Variants of a minibinder against the L-amino acid N-acyltransferase YncA

The target is the L-amino acid N-acyltransferase YncA from Ilumatobacter.

Target sequence: MGWTIRAAVRDDADAIADVHIASWRAGYGHVIPESVLFADDFEPRRRAIWTEWRFGPAQRIIVSVDETDRVVGFATYGPERERARGNTGRGELYAFYFHPDTWGSGAAADLMSRVYERLGAEGFGEAVLWVLDDNPRARAFYERHGWSPTGIDADYDVHCELSVPEVEYRTILT

Starting binder sequence: SKEKEMLRKIKSKVEKSAREIKKELKELYKESGGKISKKVIIDLDWMVSFNAMKITFVLFDLIEE

A model of the two together, with the target as the first chain:
């Protein structure tokens, strides 16, 4: 099974949205209610994120594509987003998703290696990510790939009446 | 440059304002006791997040160019 990793382009927007929606529905059913994951506005709103994405020359989205040129995974990364701590000079992995049909295939490892390369090439010495506390599959994956929990947690706001716990992970980019 | 520093400040302000508005929407809904529909609050929360995202994308491109 071969995967090619490349920068995303605007024409990838719908395929990225398909991966994003599918992986939320398959991966978050135990922490996010079905009434949210299958609400009438769930797909259109998640799709709008990617169809309204600028895809500018400095954009930081990479995709994993299979032999049929189908997007099966994507990652977004960049400087750490401002939170309660402000700008820290660290990098951040903002999103990392694979279509559920590829889970367990090994596809995600190559994309993670490329994320490391891209963050390092931008000059970051370390990076962080946030993962839902009750997501043992994702946490195990990140730990296998060099990330460690920092002990810092927060709430991820799904919407104004639904928040779920998330935890910070960190890696060194030498 | 001074221009990029100003752009970063504007982007930070957009991000902070969005977080504060969403927090106030949560409080408004709790205080309303159901007088404001849940759908309206969720729609407003989405619109705040979505428009903040679009603004910060423009600012981000300018900072990185």
């Amino acid at each position: 099974m071969g995967w090619t990793i490349r920068a995303a382009v605007r024409d990838d927007a719908d395929a990225i949205a398909d991966v994003h929606i599918a992986s939320w529905r398959a991966g978050y059913g135990h922490v996010i209610p079905e009434s949210v994951l299958f609400a009438d506005d769930f797909e259109p709103r998640r799709r709008a994120i990617w169809t309204e994405w600028r895809f500018g020359p400095a954009q930081r989205i990479i995709v994993s594509v299979d032999e049929t040129d189908r997007v099966v995974g994507f990652a977004t990364y960049g400087p750490e987003r401002e939170r309660a701590r402000g700008n820290t000079g660290r990098g951040e992995l903002y999103a990392f998703y694979f279509h559920p049909d590829t889970w367990g295939s090994g596809a995600a490892a190559d994309l993670m290696s490329r994320v490391y390369e891209r963050l390092g090439a931008e000059g970051f010495g370390e990076a962080v990510l946030w993962v839902l506390d009750d997501n043992p599959r994702a946490r195990a994956f990140y730990e296998r790939h060099g990330w460690s929990p920092t002990g810092i947690d927060a709430d991820y706001d799904v919407h104004c009446e639904l928040s779920v716990p998330e935890v910070e992970y960190r890696t060194i980019l030498t | 440059s001074k221009e990029k520093e100003m752009l970063r400040k504007i982007k930070s302000k957009v991000e902070k304002s969005a977080r504060e508005i969403k927090k106030e929407l949560k409080e408004l809904y709790k205080e309303s006791g159901g007088k404001i529909s849940k759908k309206v609050i969720i729609d407003l929360d989405w619109m705040v997040s979505f428009n903040a995202m679009k603004i910060t994308f423009v600012l981000f491109d300018l900072i990185e160019e």

Nothing here rests on measurement: every structure and every outcome is a computed prediction.

1. The first mutant carries p.Asp61Tyr, in the binder's second helix, where the aspartate lies against target Arg54 and forms a salt bridge with it. Compared with the starting design, our running best, the edit produces looser predicted binding. The model cannot place this mutant with confidence, so there are no new contacts to read. Presumably a bulky neutral ring is a poor substitute for a small acid beside an arginine.

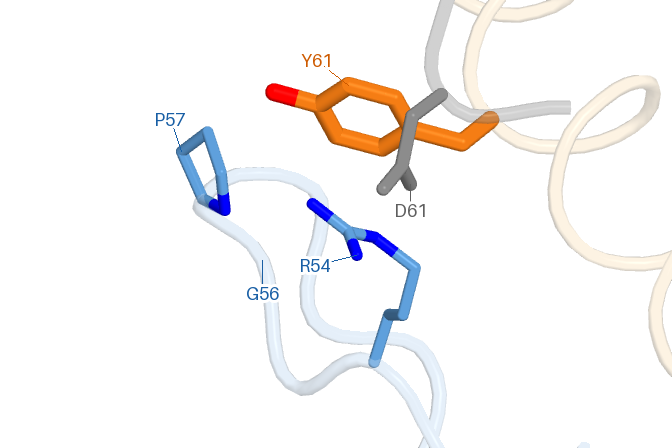
The p.Asp61Tyr site, with the old side chain in gray, the new one in orange and target Arg54, Gly56 and Pro57 in blue. Throughout, dashed lines are the polar contacts of just the one model drawn; the text follows the consensus of the predictions, so the two can differ.

2. The edit p.Ile42Leu alters a second-helix residue that rests on target His159. Following it, the modelled complex is about equally stable, and the running best stands. Leucine touches both His159 and Cys160 of the target, but binder Ile41 loses Cys160 and binder Lys38 loses its salt bridge to target Glu161. The gains and losses may simply cancel.

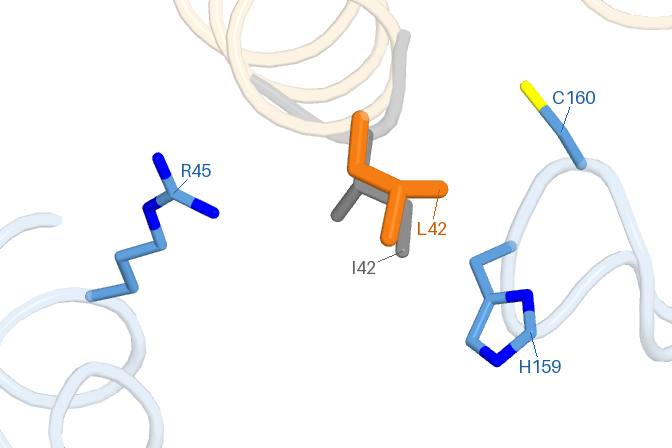
The p.Ile42Leu site with target Arg45, His159 and Cys160.

3. Near the binder's C-terminus, p.Glu64Asp shortens an acid that lies along target Arg60 and pairs with its charge. The predicted interaction gains strength, and this mutant becomes the running best. Aspartate keeps the salt bridge and now sits against target Ala58. Farther off, binder Lys26 gains a hydrogen bond to target Ser163, and binder Tyr29 and Lys38 reach target Cys160. The shorter side chain may let the binder settle more closely without giving up the charge pair.

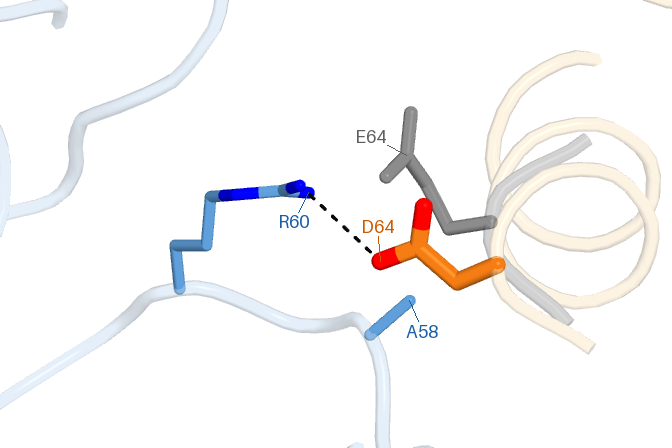
The p.Glu64Asp site with target Ala58 and Arg60.

4. This mutant combines p.Tyr29Ile and p.Asp61Ile. The tyrosine, in the first helix, covers target Cys160 and Glu161 and hydrogen-bonds to the latter. The aspartate pairs with target Arg54 and, in the running best, also hydrogen-bonds to target Gln59 and the Ala58 backbone. By the model's reckoning, the mutant is a far weaker binder, and neither edit is kept. No reliable pose emerges. Isoleucine's side chain can make none of those polar bonds, though we cannot divide the blame between the two sites.

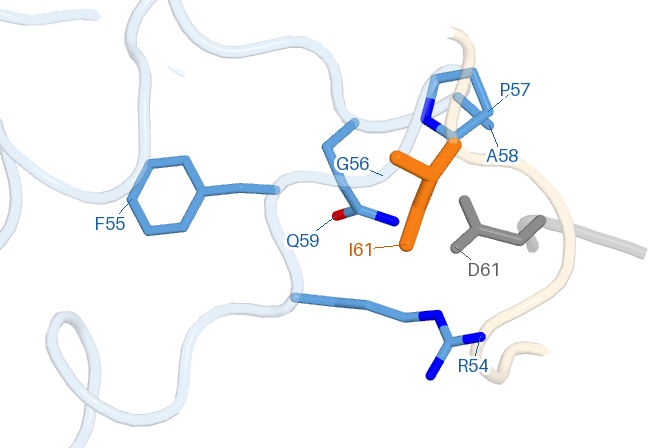
The p.Asp61Ile site, with the mutant laid onto the earlier design's pose beside target Arg54 through Gln59.

5. Midway along the second helix, p.Phe50Asp replaces a ring that lies on Ala48 and Glu52 of a target helix. The computed verdict is a severely impaired binder, so phenylalanine stays. The mutant's placement is uncertain, but the edit probably costs twice, by removing a broad nonpolar surface and by bringing a negative charge up to target Glu52.

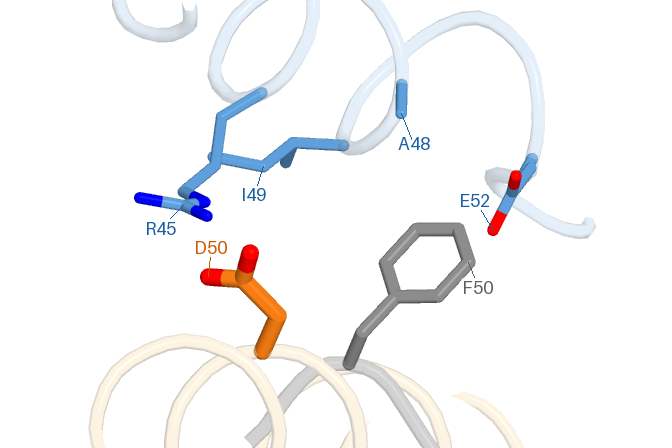
The p.Phe50Asp site with target Arg45, Ala48, Ile49 and Glu52.

6. With p.Tyr29Leu, the only change is to the tyrosine that contacts target Cys160 and hydrogen-bonds to target Glu161. Set against the running best, the edit gives looser predicted binding and is dropped. Leucine still touches both residues but cannot make the hydrogen bond. Binder Lys38 and Ile41 also leave target Cys160, although binder Ile42 and Asp45 pick up contacts with it. Nonpolar bulk alone seems insufficient at this position.

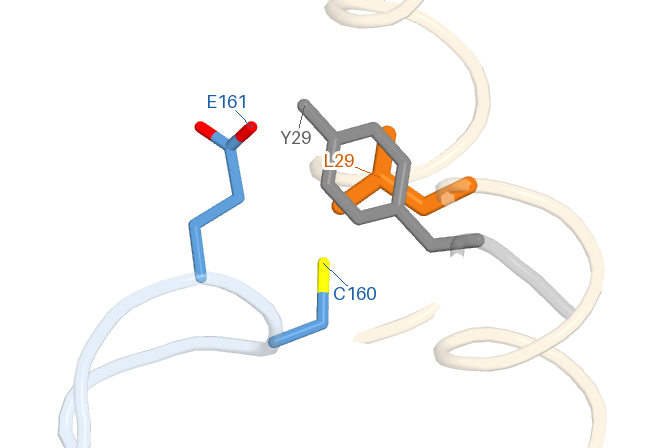
The p.Tyr29Leu site with target Cys160 and Glu161.

7. In the first helix, p.Glu15Asn neutralizes and shortens a residue that lies against Glu82 in a target loop. After this edit the complex is predicted to be less stable, and glutamate is retained. Asparagine finds no lasting partner, and the contacts that binder Lys26, Tyr29 and Lys38 gained in mutant 3 disappear, while binder Phe50 and Phe57 add some packing. Separating two acids would ordinarily help, so local charge does not explain the result. A shift in the binder's seating might.

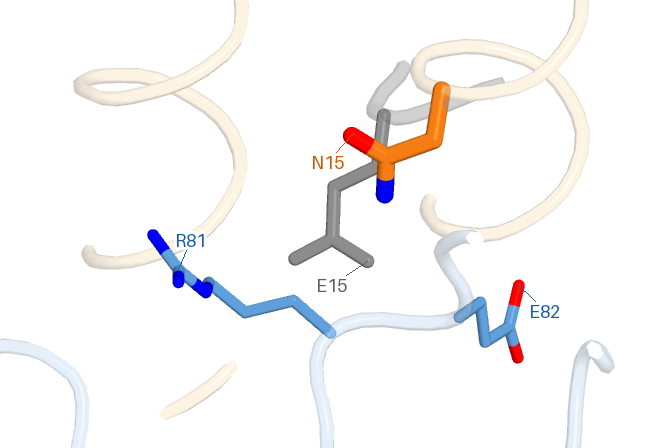
The p.Glu15Asn site with target Arg81 and Glu82.

8. The edit p.Asp61Asn puts an amide in place of the carboxylate that engages target Arg54, Gln59 and the Ala58 backbone. The modelled interaction loses a great deal of strength against the running best, which stands. The model finds no dependable arrangement for the complex. Because asparagine is nearly the same size and shape as aspartate, the negative charge is very likely what matters.

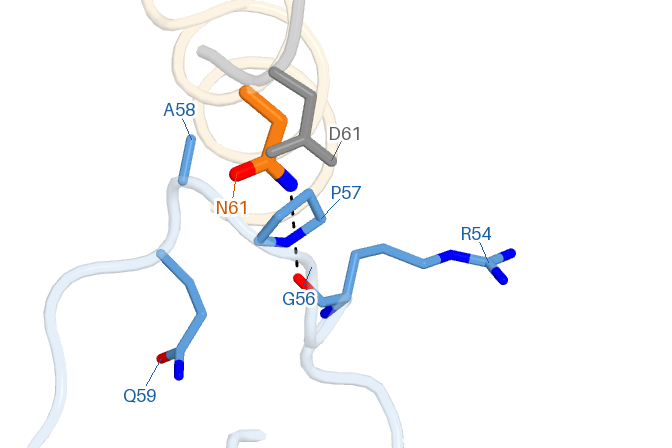
The p.Asp61Asn site with target Arg54, Ala58 and Gln59.

9. Here p.Val58Asp accompanies p.Asp61Glu. The valine leans on target Arg54, while the aspartate bridges to that arginine and bonds to the adjoining target loop. The model rates this mutant a weaker binder than the running best, and both edits are set aside. Binder Asp58 takes over the salt bridge. Binder Glu61 touches target Arg54, Gly56 and Pro57 but makes neither the bridge nor the loop hydrogen bonds. Glutamate may be too long, or the new neighbouring acid may displace it; the pair cannot tell us which.

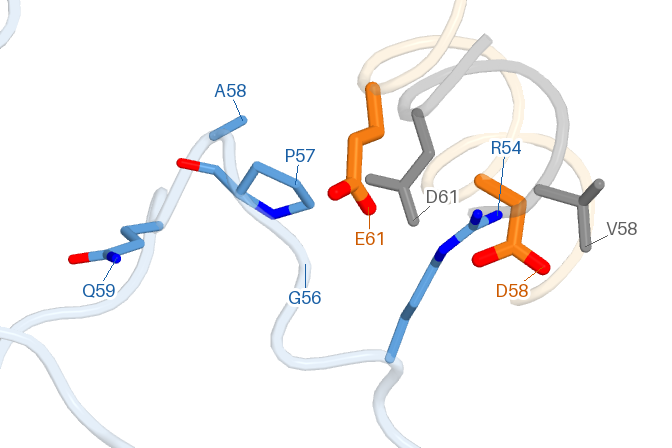
The p.Val58Asp and p.Asp61Glu sites with target Arg54 and Gly56 through Gln59.

10. Back in the first helix, p.Lys26Ile replaces a lysine that forms a salt bridge with target Asp157 and a hydrogen bond with target Ser163. The prediction is an impaired binder, and the lysine is kept. Isoleucine makes only a packing contact with target Cys160, which apparently does not repay the loss of the amino group's polar bonds.

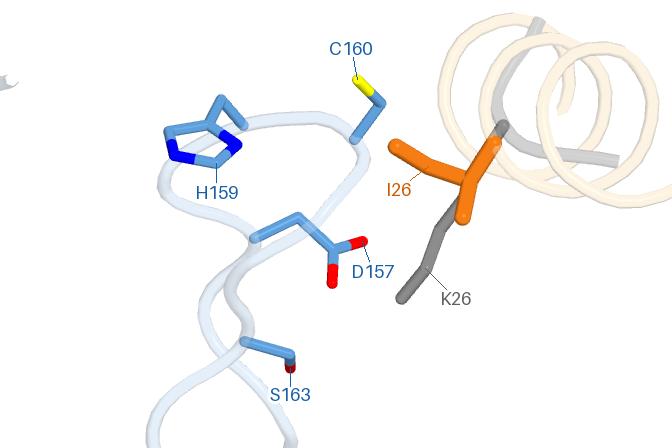
The p.Lys26Ile site with target Asp157, Cys160 and Ser163.

11. The edits p.Lys26Tyr and p.Lys38Leu come together. The first lysine engages target Asp157 and Ser163, and the second lies across target Cys160 and Glu161, pairing with the glutamate. Relative to the running best, they produce looser computed binding and are not carried forward. Tyrosine contacts target Cys160 and Glu161, and leucine contacts Glu161, but both salt bridges are gone, as is binder Tyr29's hydrogen bond. This acidic patch seems to prefer positive partners, though the share of binder Lys38 is not isolated.

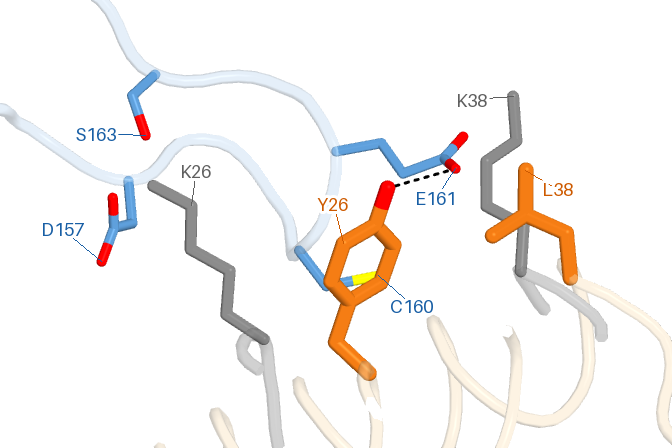
The p.Lys26Tyr and p.Lys38Leu sites with target Asp157, Cys160, Glu161 and Ser163.

12. The edit p.Ile42Leu returns, now in a binder carrying Asp64, with the isoleucine still resting on target His159. Following the edit, the modelled complex is less stable, so isoleucine remains. Leucine holds His159 and binder Arg19 gains a bond to the target Glu82 backbone, but binder Lys38 and Asp61 lose packing against target Cys160 and Arg54, respectively. The same swap was neutral in mutant 2, so its effect may depend on how the rest of the binder sits.

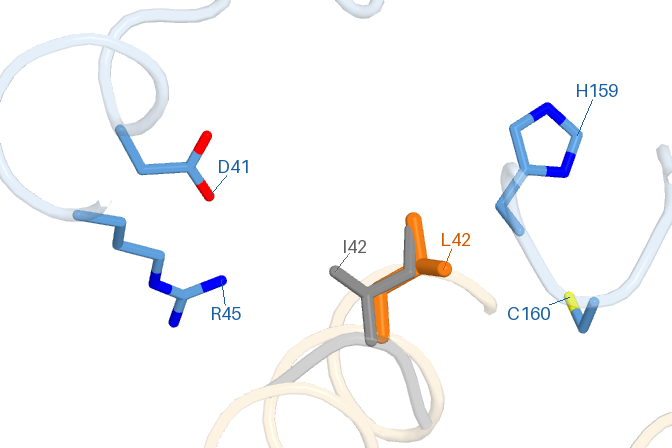
The p.Ile42Leu site with target Asp41, Arg45, His159 and Cys160.

13. In the second helix, p.Phe57Gln replaces a ring that contacts target Trp53, Arg54 and Gln59. The predicted interaction gains strength over the running best, and the edit is carried forward. Glutamine still lies against target Trp53 and Arg54 and adds a hydrogen bond to the Arg54 backbone, while binder Asp61 closes on target Gly56 and Pro57. A slimmer, polar side chain probably suits this loop because it can satisfy an exposed backbone group as well as pack.

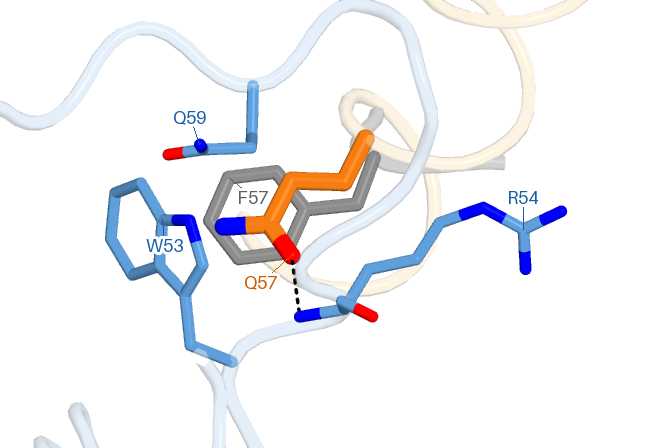
The p.Phe57Gln site with target Trp53, Arg54 and Gln59.

14. Now p.Val58Asp appears alone, at the valine that leans on target Arg54. By the model's reckoning, this is a far weaker binder than the running best, and valine stays. The new aspartate forms a salt bridge with Arg54, but the packing is lost, binder Asp61 lets go of target Pro57 and the Ala58 backbone, and binder Ser12 loses its bond to target Glu82. A second acid one turn from binder Asp61 may compete for the arginine and disturb a better arrangement.

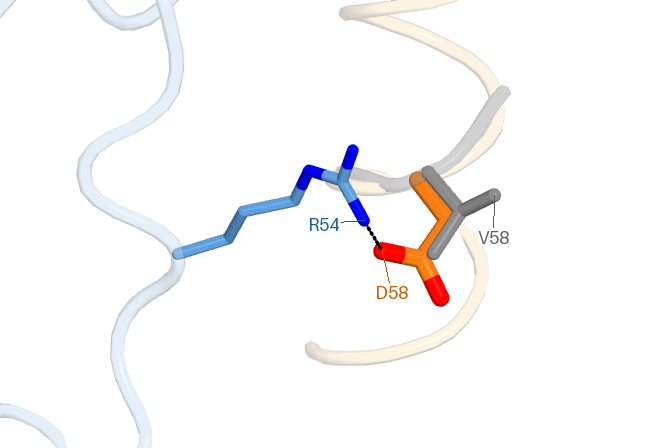
The p.Val58Asp site with target Arg54.

15. The edit p.Ile41Val trims one carbon from a second-helix residue that touches target Cys160. The computed verdict is a roughly equivalent binder, leaving the running best unchanged. Valine reaches the same cysteine, which suggests that the extra carbon contributes little.

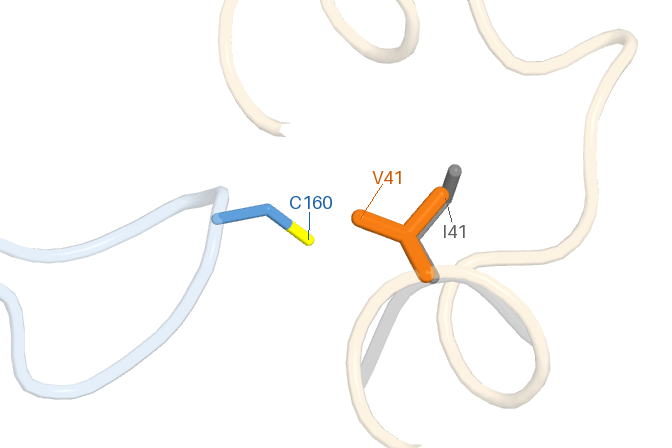
The p.Ile41Val site with target Cys160.

16. Next door, p.Ile42Lys places a positive charge where isoleucine meets target His159. Compared with the running best, it produces looser predicted binding and is not kept. Lysine retains the histidine contact and adds a salt bridge to target Asp41, while binder Asp45 ends up near the like-charged target Asp157. That repulsion may offset the new bridge, and since leucine brought no gain either, isoleucine's branched shape may simply fit well.

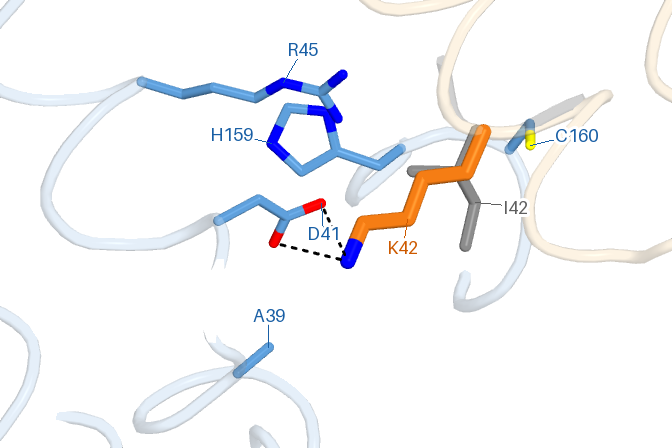
The p.Ile42Lys site with target Asp41, Arg45, His159 and Cys160.

17. This mutant pairs p.Phe60Ala with p.Asp64Glu. The phenylalanine lies against target Arg60 and Pro79, and the aspartate touches target Ala58 and bridges to target Arg60. Following these edits, the complex is predicted to be more stable, and both enter the running best. Alanine only grazes target Ala58 and Gln59, glutamate keeps the aspartate's contacts, and target Gln59 gains hydrogen bonds with binder Asp61 and the backbone of binder Gln57. Binder Glu15 and Lys54 lose contact with target Glu82 and Glu52, respectively. Removing the ring may let the helix approach the loop, but neither edit can be credited alone.

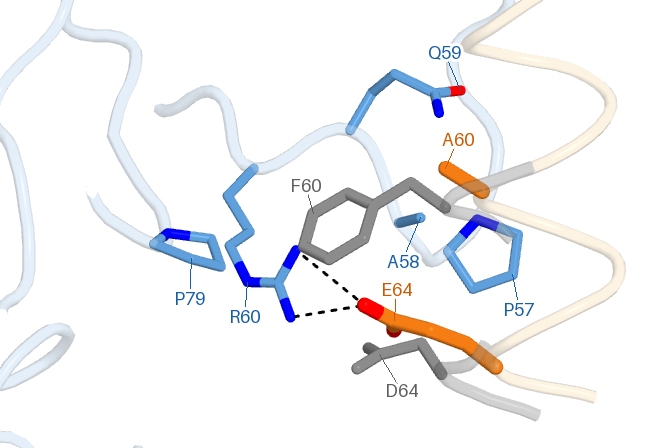
The p.Phe60Ala and p.Asp64Glu sites with target Ala58, Gln59, Arg60 and Pro79.

18. The edit p.Ala60Ser adds a hydroxyl to the alanine that brushes target Ala58 and Gln59. The modelled interaction keeps about the strength of the running best, and alanine is retained. Serine makes only glancing contact with Ala58. The new hydrogen bonds to target Gln59 go, while the contacts of binder Glu15 and Lys54 return, in what looks like an even trade.

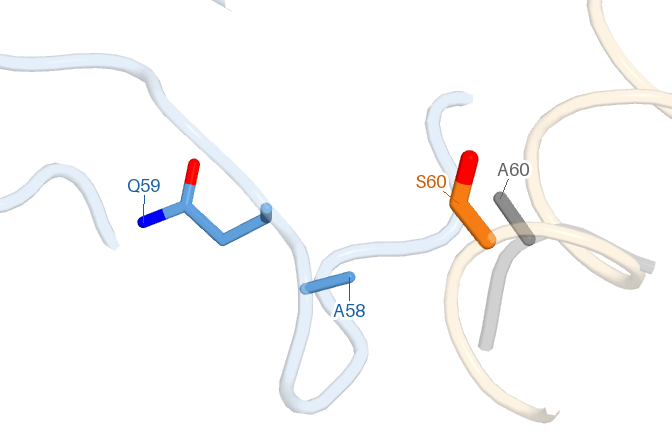
The p.Ala60Ser site with target Ala58 and Gln59.

The best design overall is mutant 17, which has a confidently modelled interface and is predicted to bind far better than the start. It differs from the start only by p.Phe57Gln and p.Phe60Ala, since position 64 has returned to glutamate.

Final binder sequence: SKEKEMLRKIKSKVEKSAREIKKELKELYKESGGKISKKVIIDLDWMVSFNAMKITQVLADLIEE

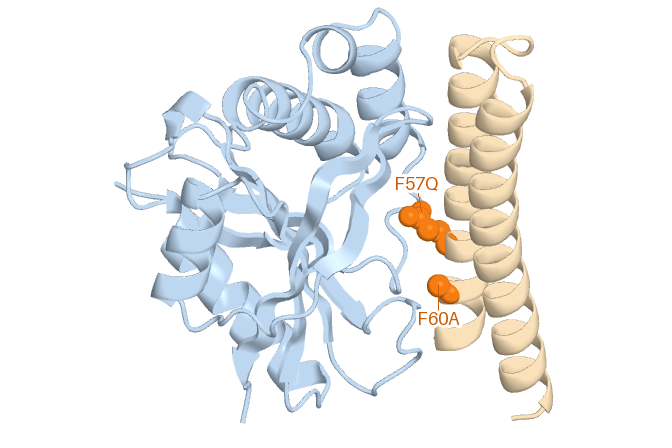
The whole final complex, with the target in pale blue, the binder in pale orange and the side chains that differ from the start as orange spheres.

Along the target stretch from Trp53 to Arg60, the predictions favor a close, largely polar fit. Binder position 61 wants aspartate, which pairs with target Arg54 and bonds to the loop; every mutant that replaces it fares worse. Around it, the binder does best with glutamine at 57, valine rather than an acid at 58, and an acid at 64 facing target Arg60. Aspartate is preferred there beside binder Phe60, but the top-ranked combination is glutamate with a small residue at 60.

In the middle of the interface, binder Trp46, Phe50 and Met53 cover the target helix around Ala48 and Ile49. Only Phe50 is tested, and its ring is strongly preferred to an acid. At the acidic target patch from Asp157 to Ser163, the predictions favor binder Lys26, Tyr29 and probably Lys38, with isoleucine at 42 and either isoleucine or valine at 41. Near target Glu82, binder Glu15 outperforms asparagine for reasons that remain unclear.

The predictions argue against trading established salt bridges and hydrogen bonds for nonpolar packing. They also argue against putting a charge at a packing position just because an opposite charge is within reach: binder Asp58 and Lys42 each make a new salt bridge, and each lowers predicted binding.